# Substitutions in a nanobody against a VRR-NUC domain-containing protein

A surface that mixes hydrophobic and charged side chains poses a chemical problem: a binder has to cover the oily groups without stripping water from nearby charges and leaving them unpaired. A nanobody (VHH) faced such a surface on a VRR-NUC domain-containing protein from Gutmannvirinae. All structures and binding effects described here were computed, not measured.

Target sequence: MHTENQIENYLKKQFEKIGAIVLKFTSPGTSGVPDRIIILPTGETIYVEVKKKGGLVAPLQQYWIDKLRKQGADAFIVWSYEDVDKLLDII

Starting nanobody sequence: QVQLVESGGGSVQPGESLRLSCQASGRSIRFDSMAWYRQAPGKQRELVARISNKGDTNYGDSAWGRFTISRDNTRNTVYLQMTSLNVEDTAVYYCNGEGPDPNNLGLIEDYWGRGTQVTVSS

Predicted complex (target, then binder):
């Protein structure tokens, strides 16, 4: 079992290996946005919420994920190192 | 909820062409494997063409150089260009998508359209 911080660090390391820019995503005055914004080497952007296994996605977090998807953005939830690897395979 | 809506079917004569379209909504297809299947009366559903999220294509035996699958991720749409149609191509054509659940990448979602009829007769 890995902590959220461990999964976040793994996400950053793995995506940086392929040339992506991985940044913490914050919006002052707004709660619940996804944890990370990732700019792929192609210039494409994805948003990633990181949770540990057994964690909960808060309603506000799900709201923002849904809202981003409605705008045409690509948003994912990862729960493990394995999910990070799966995400790398599909991008 | 994910929906696939096929269009472009109809009745044509042997030797003619048709272009099928599959519009997806409720989900981006950008990360999915997309496919066309068909089912003729009394037959099992069969793969016609598949296109991976990275653009790699694979064709069933029945398509044999006559059909081309393509995708336009910006329009969330998949196409099947059919040429040199014959009566044996008469079937309902189904669009299919398969890809990870973006909320749980360990799960694979498999989703289908309702189909569009293609009829080839003289």
């Amino acid at each position: 079992m890995h902590t959220e911080n461990q999964i976040e660090n793994y996400l950053k390391k793995q995506f940086e290996k392929i040339g992506a820019i991985v940044l913490k995503f914050t919006s002052p005055g707004t709660s619940g946005v996804p944890d990370r914004i990732i700019i792929l080497p192609t210039g494409e952007t994805i948003y990633v919420e990181v949770k540990k296994k057994g964690g909960l996605v808060a309603p506000l977090q799900q709201y923002w994920i849904d809202k981003l998807r409605k705008q045409g953005a690509d948003a994912f939830i990862v729960w493990s190192y394995e999910d990070v690897d799966k995400l790398l395979d599909i991008i | 909820q994910v929906q696939l809506v096929e269009s472009g079917g109809g009745s044509v004569q042997p030797g003619e062409s048709l272009r099928l379209s599959c519009q997806a909504s409720g989900r981006s297809i950008r990360f999915d494997s997309m496919a066309w299947y068909r089912q003729a009366p009394g037959k099992q559903r069969e793969l016609v063409a598949r296109i991976s999220n990275k653009g790699d294509t694979n064709y069933g035996d029945s398509a044999w150089g006559r059909f081309t699958i393509s995708r336009d991720n910006t329009r969330n749409t998949v196409y099947l260009q059919m040429t040199s149609l014959n009566v044996e191509d008469t079937a309902v054509y189904y669009c299919n998508g398969e890809g990870p659940d973006p909320n749980n990448l360990g799960l694979i979602e498999d989703y289908w359209g309702r189909g569009t009829q293609v009829t080839v007769s003289s």

Numbering is sequential along each chain and follows no antibody scheme.

The target presented hydrophobic Phe76 and Ile77 on a strand, and Leu87, Ile90 and Ile91 in and just beyond a helix. Around them lay its acidic Glu44, Asp74 and Asp83 and its basic Arg69 and Lys86. The nanobody met this surface with its three binding loops: Arg30 and Phe31 in CDR1, Asn53 and Lys54 in CDR2, and Pro100, Pro102, Asn103 and Leu105 in CDR3.

Each step made substitutions in the working design, meaning the best nanobody so far, and was judged against it. Substituted residues always belonged to the nanobody.

## Step 1: Phe31 to Leu

Phe31 rested against target Asp74, Phe76, Ile90 and Ile91. With leucine there, the variant underperformed in silico and was set aside. Leucine reached the same residues, and nanobody Leu105 gained contact with target Phe76, so lost partners did not explain the result. An aromatic ring may have filled the space better.

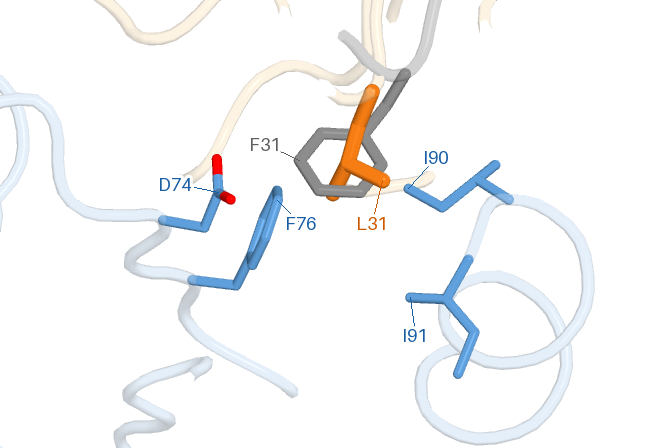
Phe31 to Leu beside target Asp74, Phe76, Ile90 and Ile91, with the old side chain gray, the new one orange and target residues blue. Dashes in these pictures mark polar contacts in a single prediction; the discussion ignores those that don't recur across predictions.

## Step 2: Phe31 to Tyr, Leu107 to Ser, Asp110 to Thr

The ring facing target Phe76 acquired a hydroxyl, while the two CDR3 substitutions replaced residues with no lasting target contact. In silico the result was about even, and the starting design stayed. Tyr31 kept the ring's contacts and added a hydrogen bond to target Asp74. Ser107 and Thr110 remained unengaged.

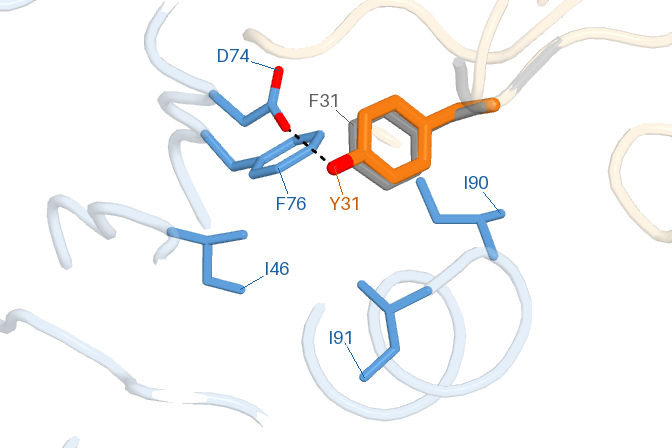
Phe31 to Tyr among target Ile46, Asp74, Phe76, Ile90 and Ile91.

## Step 3: Lys54 to Gly, Asn103 to Lys, Asn104 to Met

Lys54 had hydrogen-bonded to the backbone of target Ile91. Asn103 lay against target Ile77, hydrogen-bonded to Arg69 and bonded through its backbone to Trp79, while Asn104 only grazed Ile77 and Trp79.

The variant greatly underperformed in silico and was dropped, with no reliable binding pose. A lysine near target Arg69 could have caused repulsion, though the substitutions were not separated.

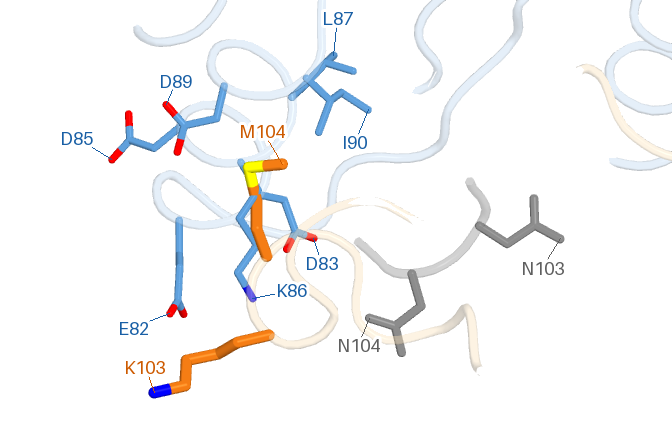
Asn103 to Lys and Asn104 to Met, overlaid on the earlier pose, with target Asp83, Lys86, Leu87 and Ile90.

## Step 4: Ser28 to Met, Phe31 to Trp, Leu105 to Arg

Ser28 in CDR1 had brushed target Asp74, Phe31 covered the patch around Phe76, and Leu105 leaned on the target helix at Asp83, Lys86 and Leu87. This combination underperformed in silico by a wide margin and was discarded. Its placement was uncertain. Crowding by tryptophan and a new charge at a hydrophobic contact were both plausible causes.

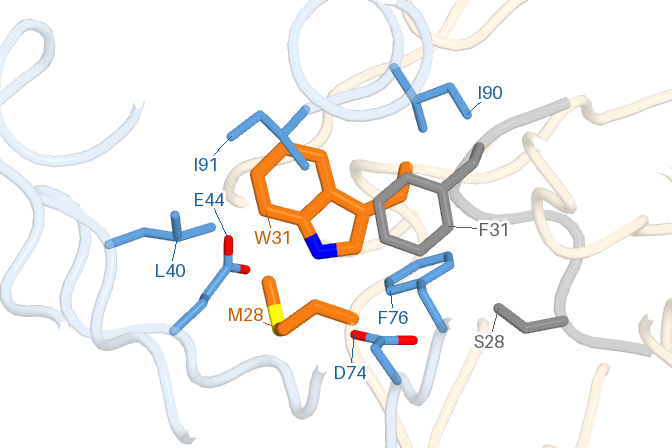
Phe31 to Trp and Ser28 to Met near target Glu44, Asp74, Phe76 and Ile90.

## Step 5: Phe31 to Tyr, Asn53 to Met, Asn103 to Thr

Alongside the ring substitution, this step replaced asparagines that hydrogen-bonded to the target, Asn53 to the Ile90 backbone and Asn103 to Arg69. The variant underperformed heavily in silico and was not kept. No trustworthy complex emerged. Since tyrosine had been tolerated in step 2, suspicion fell on the loss of the amides.

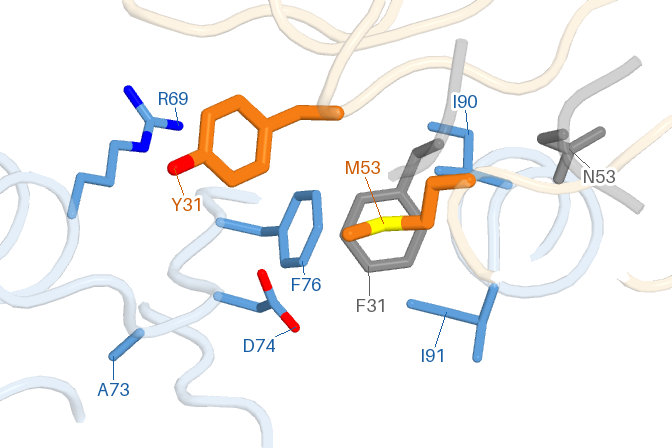
Phe31 to Tyr and Asn53 to Met with target Arg69, Asp74, Phe76 and Ile90.

## Step 6: Phe31 to Tyr

Here the only change was to the ring lying on target Asp74, Phe76, Ile90 and Ile91. The variant roughly matched the working design in silico and did not replace it. Tyr31 preserved those contacts and again hydrogen-bonded to Asp74. The bond may only have repaid the cost of taking both polar groups out of water.

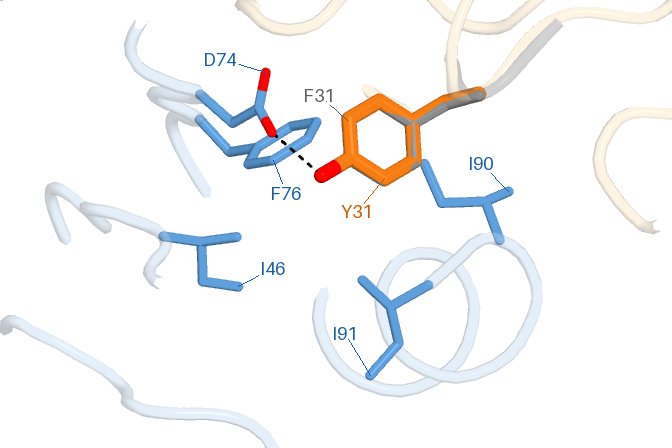
Phe31 to Tyr with target Ile46, Asp74, Phe76, Ile90 and Ile91.

## Step 7: Phe31 to Leu, Pro102 to Asp, Leu105 to Gly

Pro102 had nestled against target Arg69 and Phe76, its backbone hydrogen-bonded to that of Ile77. Phe31 also touched Phe76, and Leu105 met the target helix. Replacing all three gave a variant that sharply underperformed in silico and was abandoned. It had no dependable pose, perhaps because so much nonpolar surface went at once.

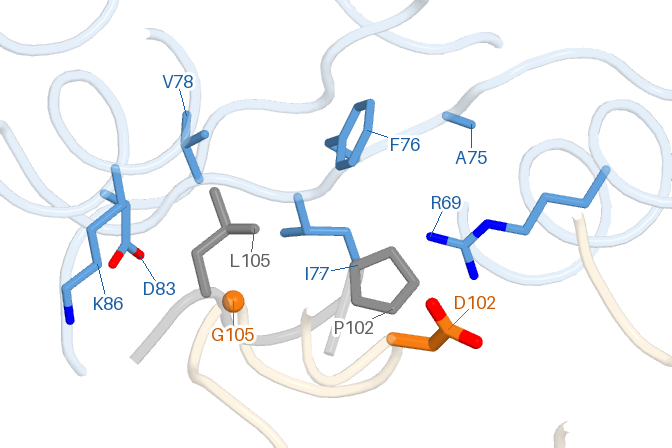
Leu105 to Gly and Pro102 to Asp, overlaid on the earlier pose, with target Arg69, Phe76, Ile77, Asp83 and Lys86.

## Step 8: Pro100 to Leu

Pro100 in CDR3 had touched target Ile90. The leucine variant outperformed the starting nanobody in silico and became the working design.

Leu100 retained Ile90 and also reached target Lys86, whose long hydrocarbon stem can support nonpolar packing despite its charged tip. Contacts appeared in CDR1 too: Arg27 met target Arg69, Ser28 hydrogen-bonded to target Asp74, and Phe31 reached target Ile46. Leucine's longer reach, or release from proline's backbone constraint, may have let the whole nanobody settle more closely.

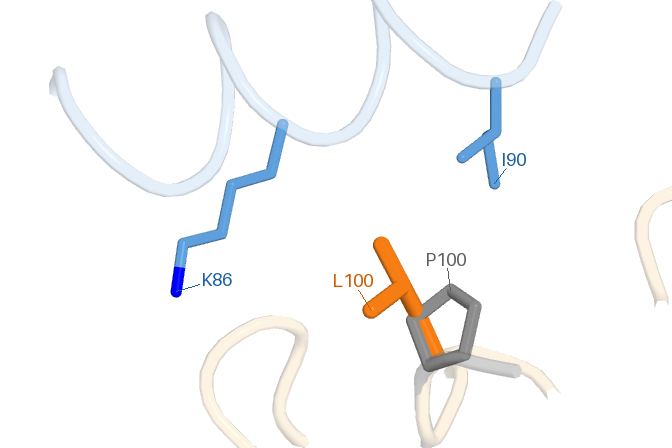
Pro100 to Leu beside target Lys86 and Ile90.

## Step 9: Ile29 to Thr, Phe31 to Tyr, Asp110 to Thr

Phe31 now lay among target Ile46, Asp74, Phe76, Ile90 and Ile91, whereas Ile29 in CDR1 and Asp110 had no persistent target partner. Together the substitutions outperformed the working design in silico, and all were carried forward with Leu100.

Tyr31 held the ring's contacts and hydrogen-bonded to target Glu44, where earlier it had bonded to Asp74. Neither threonine engaged the target. The hydroxyl may have been better placed in this background, but indirect effects of the threonines on loop shape could also have contributed.

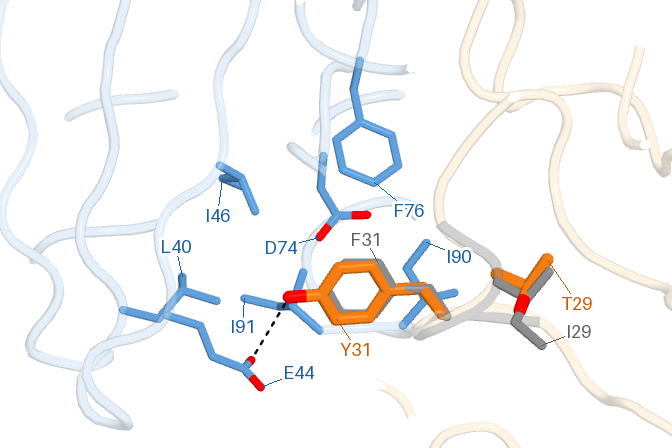
Phe31 to Tyr and Ile29 to Thr with target Glu44, Ile46, Asp74 and Phe76.

## Step 10: Gly26 to Glu, Pro102 to Asn, Leu105 to Asn

Gly26 in CDR1 had skimmed target Arg69 and Lys70. Pro102 sat on the target strand, now also making a backbone hydrogen bond to Arg69, and Leu105 lay on the helix. In silico the variant severely underperformed and was rejected. No credible pose remained. Any attraction between glutamate and the basic residues was probably outweighed by making two packing side chains polar.

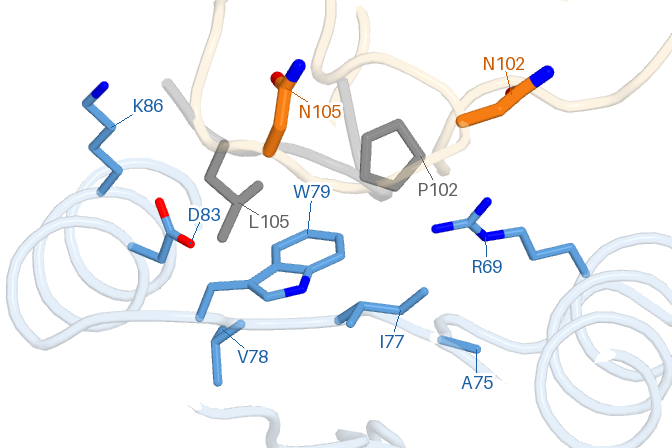
Leu105 to Asn and Pro102 to Asn near target Arg69, Ile77, Asp83 and Lys86.

## Step 11: Tyr31 to Phe, Pro102 to Gly, Asn103 to Asp

Tyr31 had bonded to target Glu44, while Pro102 and Asn103 both engaged target Arg69 and Ile77. The variant greatly underperformed in silico, leaving the working design unchanged, and its contacts could not be assigned. Aspartate might seem a natural partner for arginine, but it is costlier to dehydrate than asparagine, and glycine may have loosened the loop.

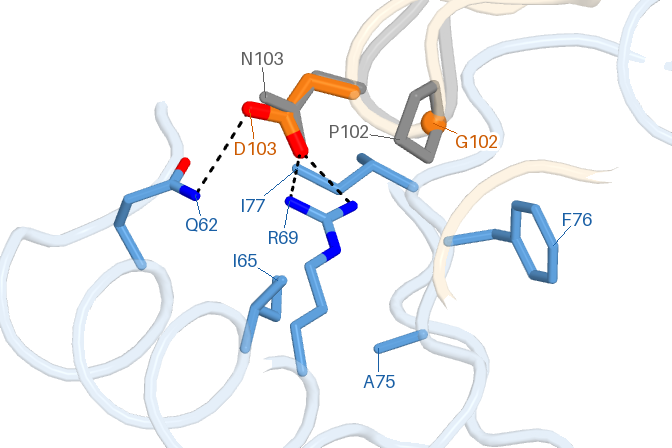
Asn103 to Asp and Pro102 to Gly with target Arg69, Phe76 and Ile77.

## Step 12: Pro102 to Ala

Pro102 had fitted against target Arg69 and Phe76, with backbone hydrogen bonds to Arg69 and Ile77. Alanine underperformed in silico, so proline stayed. Ala102 kept the Phe76 contact and the Ile77 bond but lost its hold on Arg69. This lone substitution suggested that the proline ring supplied both packing surface and a backbone shape suited to the arginine.

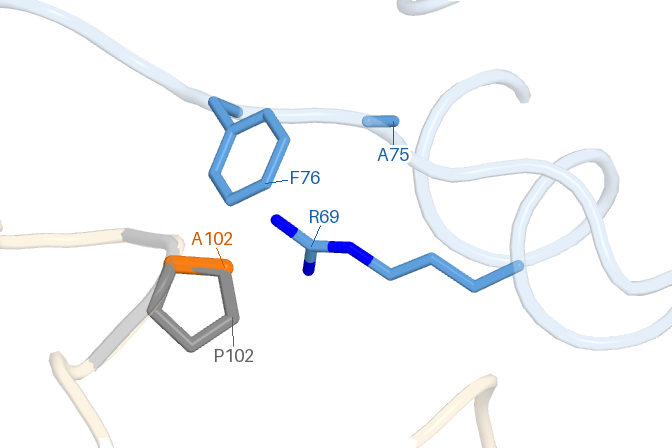
Pro102 to Ala beside target Arg69, Ala75 and Phe76.

## Step 13: Gly26 to Asp, Tyr31 to Phe, Leu105 to Tyr

Gly26 had bordered target Arg69 and Lys70, Tyr31 bonded to Glu44, and Leu105 touched Asp83, Lys86 and Leu87. By a large margin, the variant underperformed in silico and was dropped. It could not be placed reliably. Tyrosine may have been too bulky against the helix, although either companion substitution could have contributed.

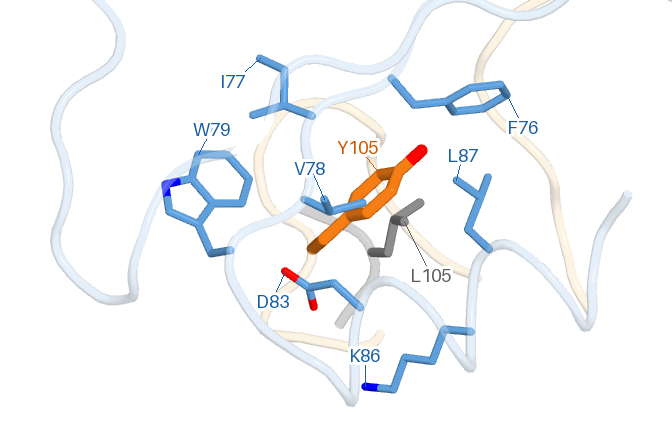
Leu105 to Tyr with target Phe76, Trp79, Asp83, Lys86 and Leu87.

## Step 14: Tyr31 to Thr, Leu105 to Tyr, Gly106 to Val

Tyr31 had covered the target's hydrophobic patch and Leu105 its helix, where Gly106 lightly touched Asp83 and Lys86. These substitutions underperformed badly in silico and were not retained. Without a dependable structure, the reasons stayed tentative: threonine removed an aromatic surface, while the other two added bulk where the loop may have needed to turn tightly.

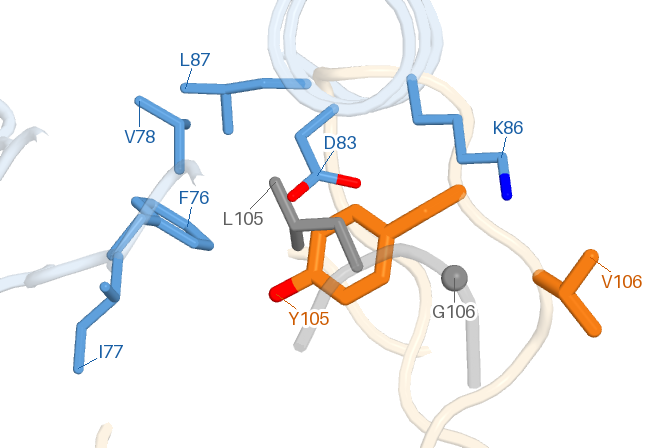
Leu105 to Tyr and Gly106 to Val, overlaid on the earlier pose, with target Phe76, Asp83, Lys86 and Leu87.

## Step 15: Tyr31 to Trp, Asn53 to Ile, Asn103 to Leu

The old side chains had hydrogen-bonded to target Glu44, the Ile90 backbone and Arg69, respectively. Their replacements steeply underperformed in silico and were discarded, with no convincing pose. Isoleucine and leucine cannot form side-chain hydrogen bonds, so the added hydrophobicity may have left polar target groups unpaired.

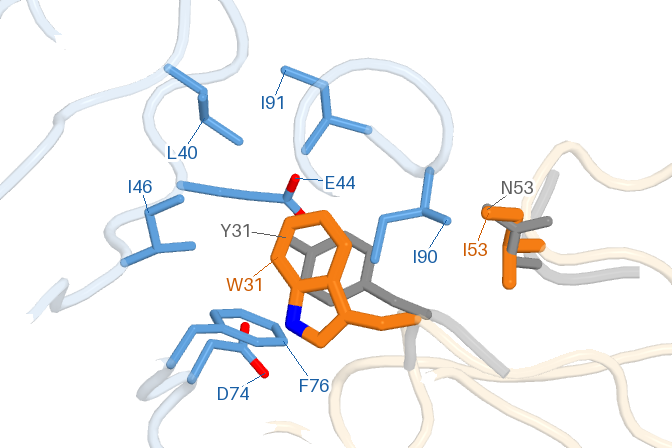
Tyr31 to Trp and Asn53 to Ile near target Glu44, Phe76, Ile90 and Ile91.

## Step 16: Leu105 to Arg

Leu105 had rested on target Asp83, Lys86 and Leu87. With arginine as its only change, the variant greatly underperformed in silico, and leucine was kept.

Arg105 left the helix and lay against target Trp79. Nanobody Asn103 lost its backbone bond to Trp79, and Tyr31 lost contact with target Ile46. Despite the nearby aspartate, the helix seemed to favor a compact nonpolar side chain, a reading consistent with the glycine, asparagine and tyrosine combinations.

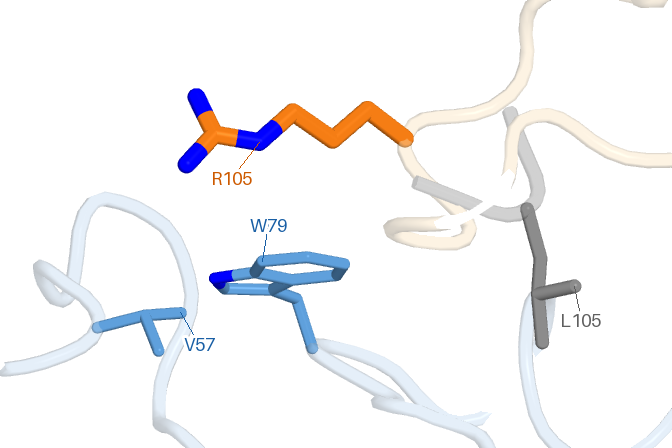
Leu105 to Arg, with the old nanobody overlaid on the new pose, near target Val57 and Trp79.

## Step 17: Gly26 to Ser

Gly26 had made only glancing contact with target Arg69 and Lys70. Serine performed about equally in silico and was not adopted. It remained just as peripheral, suggesting room for a small side chain. Nanobody Pro102 lost its backbone bond to Arg69 at no evident cost, so that bond alone probably did not explain step 12.

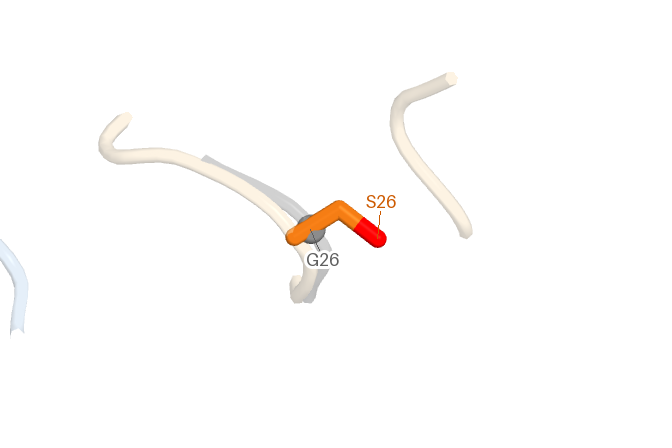
Gly26 to Ser, with no target residue close enough to be drawn.

## Step 18: Arg27 to Gly

Arg27 had lain against target Arg69. The glycine variant underperformed in silico and was set aside. Gly27 scarcely reached Arg69. Two arginines can pack together despite their like charges, and losing that contact, or making CDR1 more flexible, could have accounted for the decline.

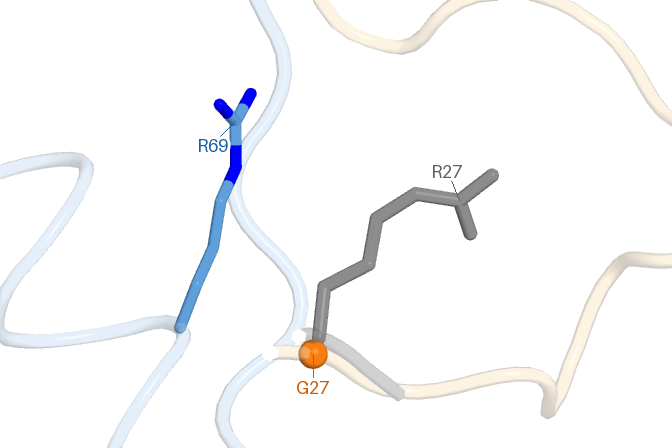
Arg27 to Gly beside target Arg69.

## Step 19: Arg30 to Ile, Tyr31 to Phe, Asn103 to Asp

Arg30 had formed salt bridges with target Glu44 and Asp74, Tyr31 bonded to Glu44, and Asn103 to Arg69. The variant underperformed drastically in silico, and the working design stood. No reliable complex was predicted. Depriving the acidic residues of their partners was a plausible cause, but could not be separated from the effect of Asp103.

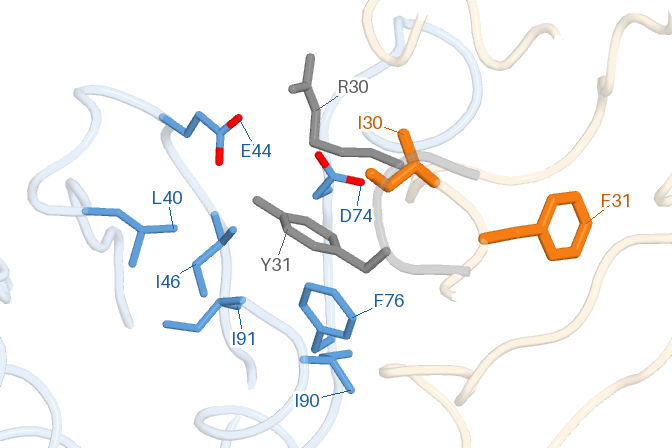
Tyr31 to Phe and Arg30 to Ile, overlaid on the earlier pose, with target Glu44, Ile46, Asp74 and Phe76.

## The resulting design and the target's preferences

The best design overall came from step 9 and carried Ile29 to Thr, Phe31 to Tyr, Pro100 to Leu and Asp110 to Thr. It far outperformed the starting nanobody in silico, and its interface was predicted with confidence.

Final nanobody sequence: QVQLVESGGGSVQPGESLRLSCQASGRSTRYDSMAWYRQAPGKQRELVARISNKGDTNYGDSAWGRFTISRDNTRNTVYLQMTSLNVEDTAVYYCNGEGLDPNNLGLIETYWGRGTQVTVSS

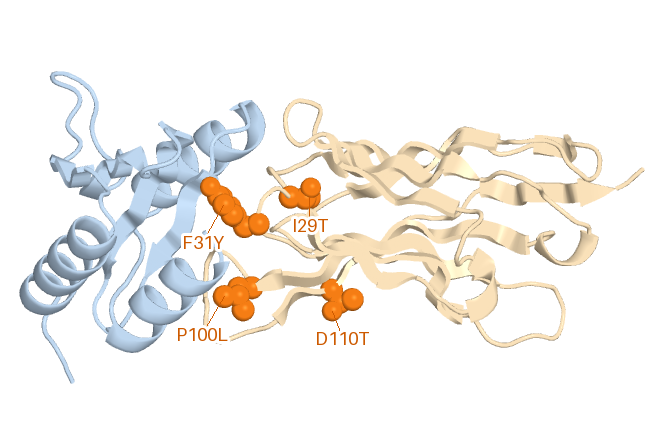
The whole final complex, with the target pale blue, the nanobody pale orange and side chains that differ from the start as orange spheres.

In CDR3, the predictions favored leucines at 100 and 105 against the target helix, and proline at 102 against target Arg69 and Phe76. Single substitutions supported each choice. In CDR1, they favored arginine over glycine at 27, and phenylalanine or tyrosine at 31 to cover target Phe76, Ile90 and Ile91.

Around this packing, the favored design kept polar partners for polar groups: Arg30 for target Glu44 and Asp74, Asn53 and Lys54 for the target backbone at Ile90 and Ile91, and Asn103 for target Arg69. These were changed only in combinations, so their individual importance remained uncertain. Nanobody positions 29, 107 and 110 tolerated small polar residues, as position 26 did serine.

For predicted binding, the clearest thing to avoid was arginine at 105, followed by leucine at 31, alanine at 102 and glycine at 27. The predictions also strongly disfavored every combination that replaced Pro102, Asn103 or Leu105.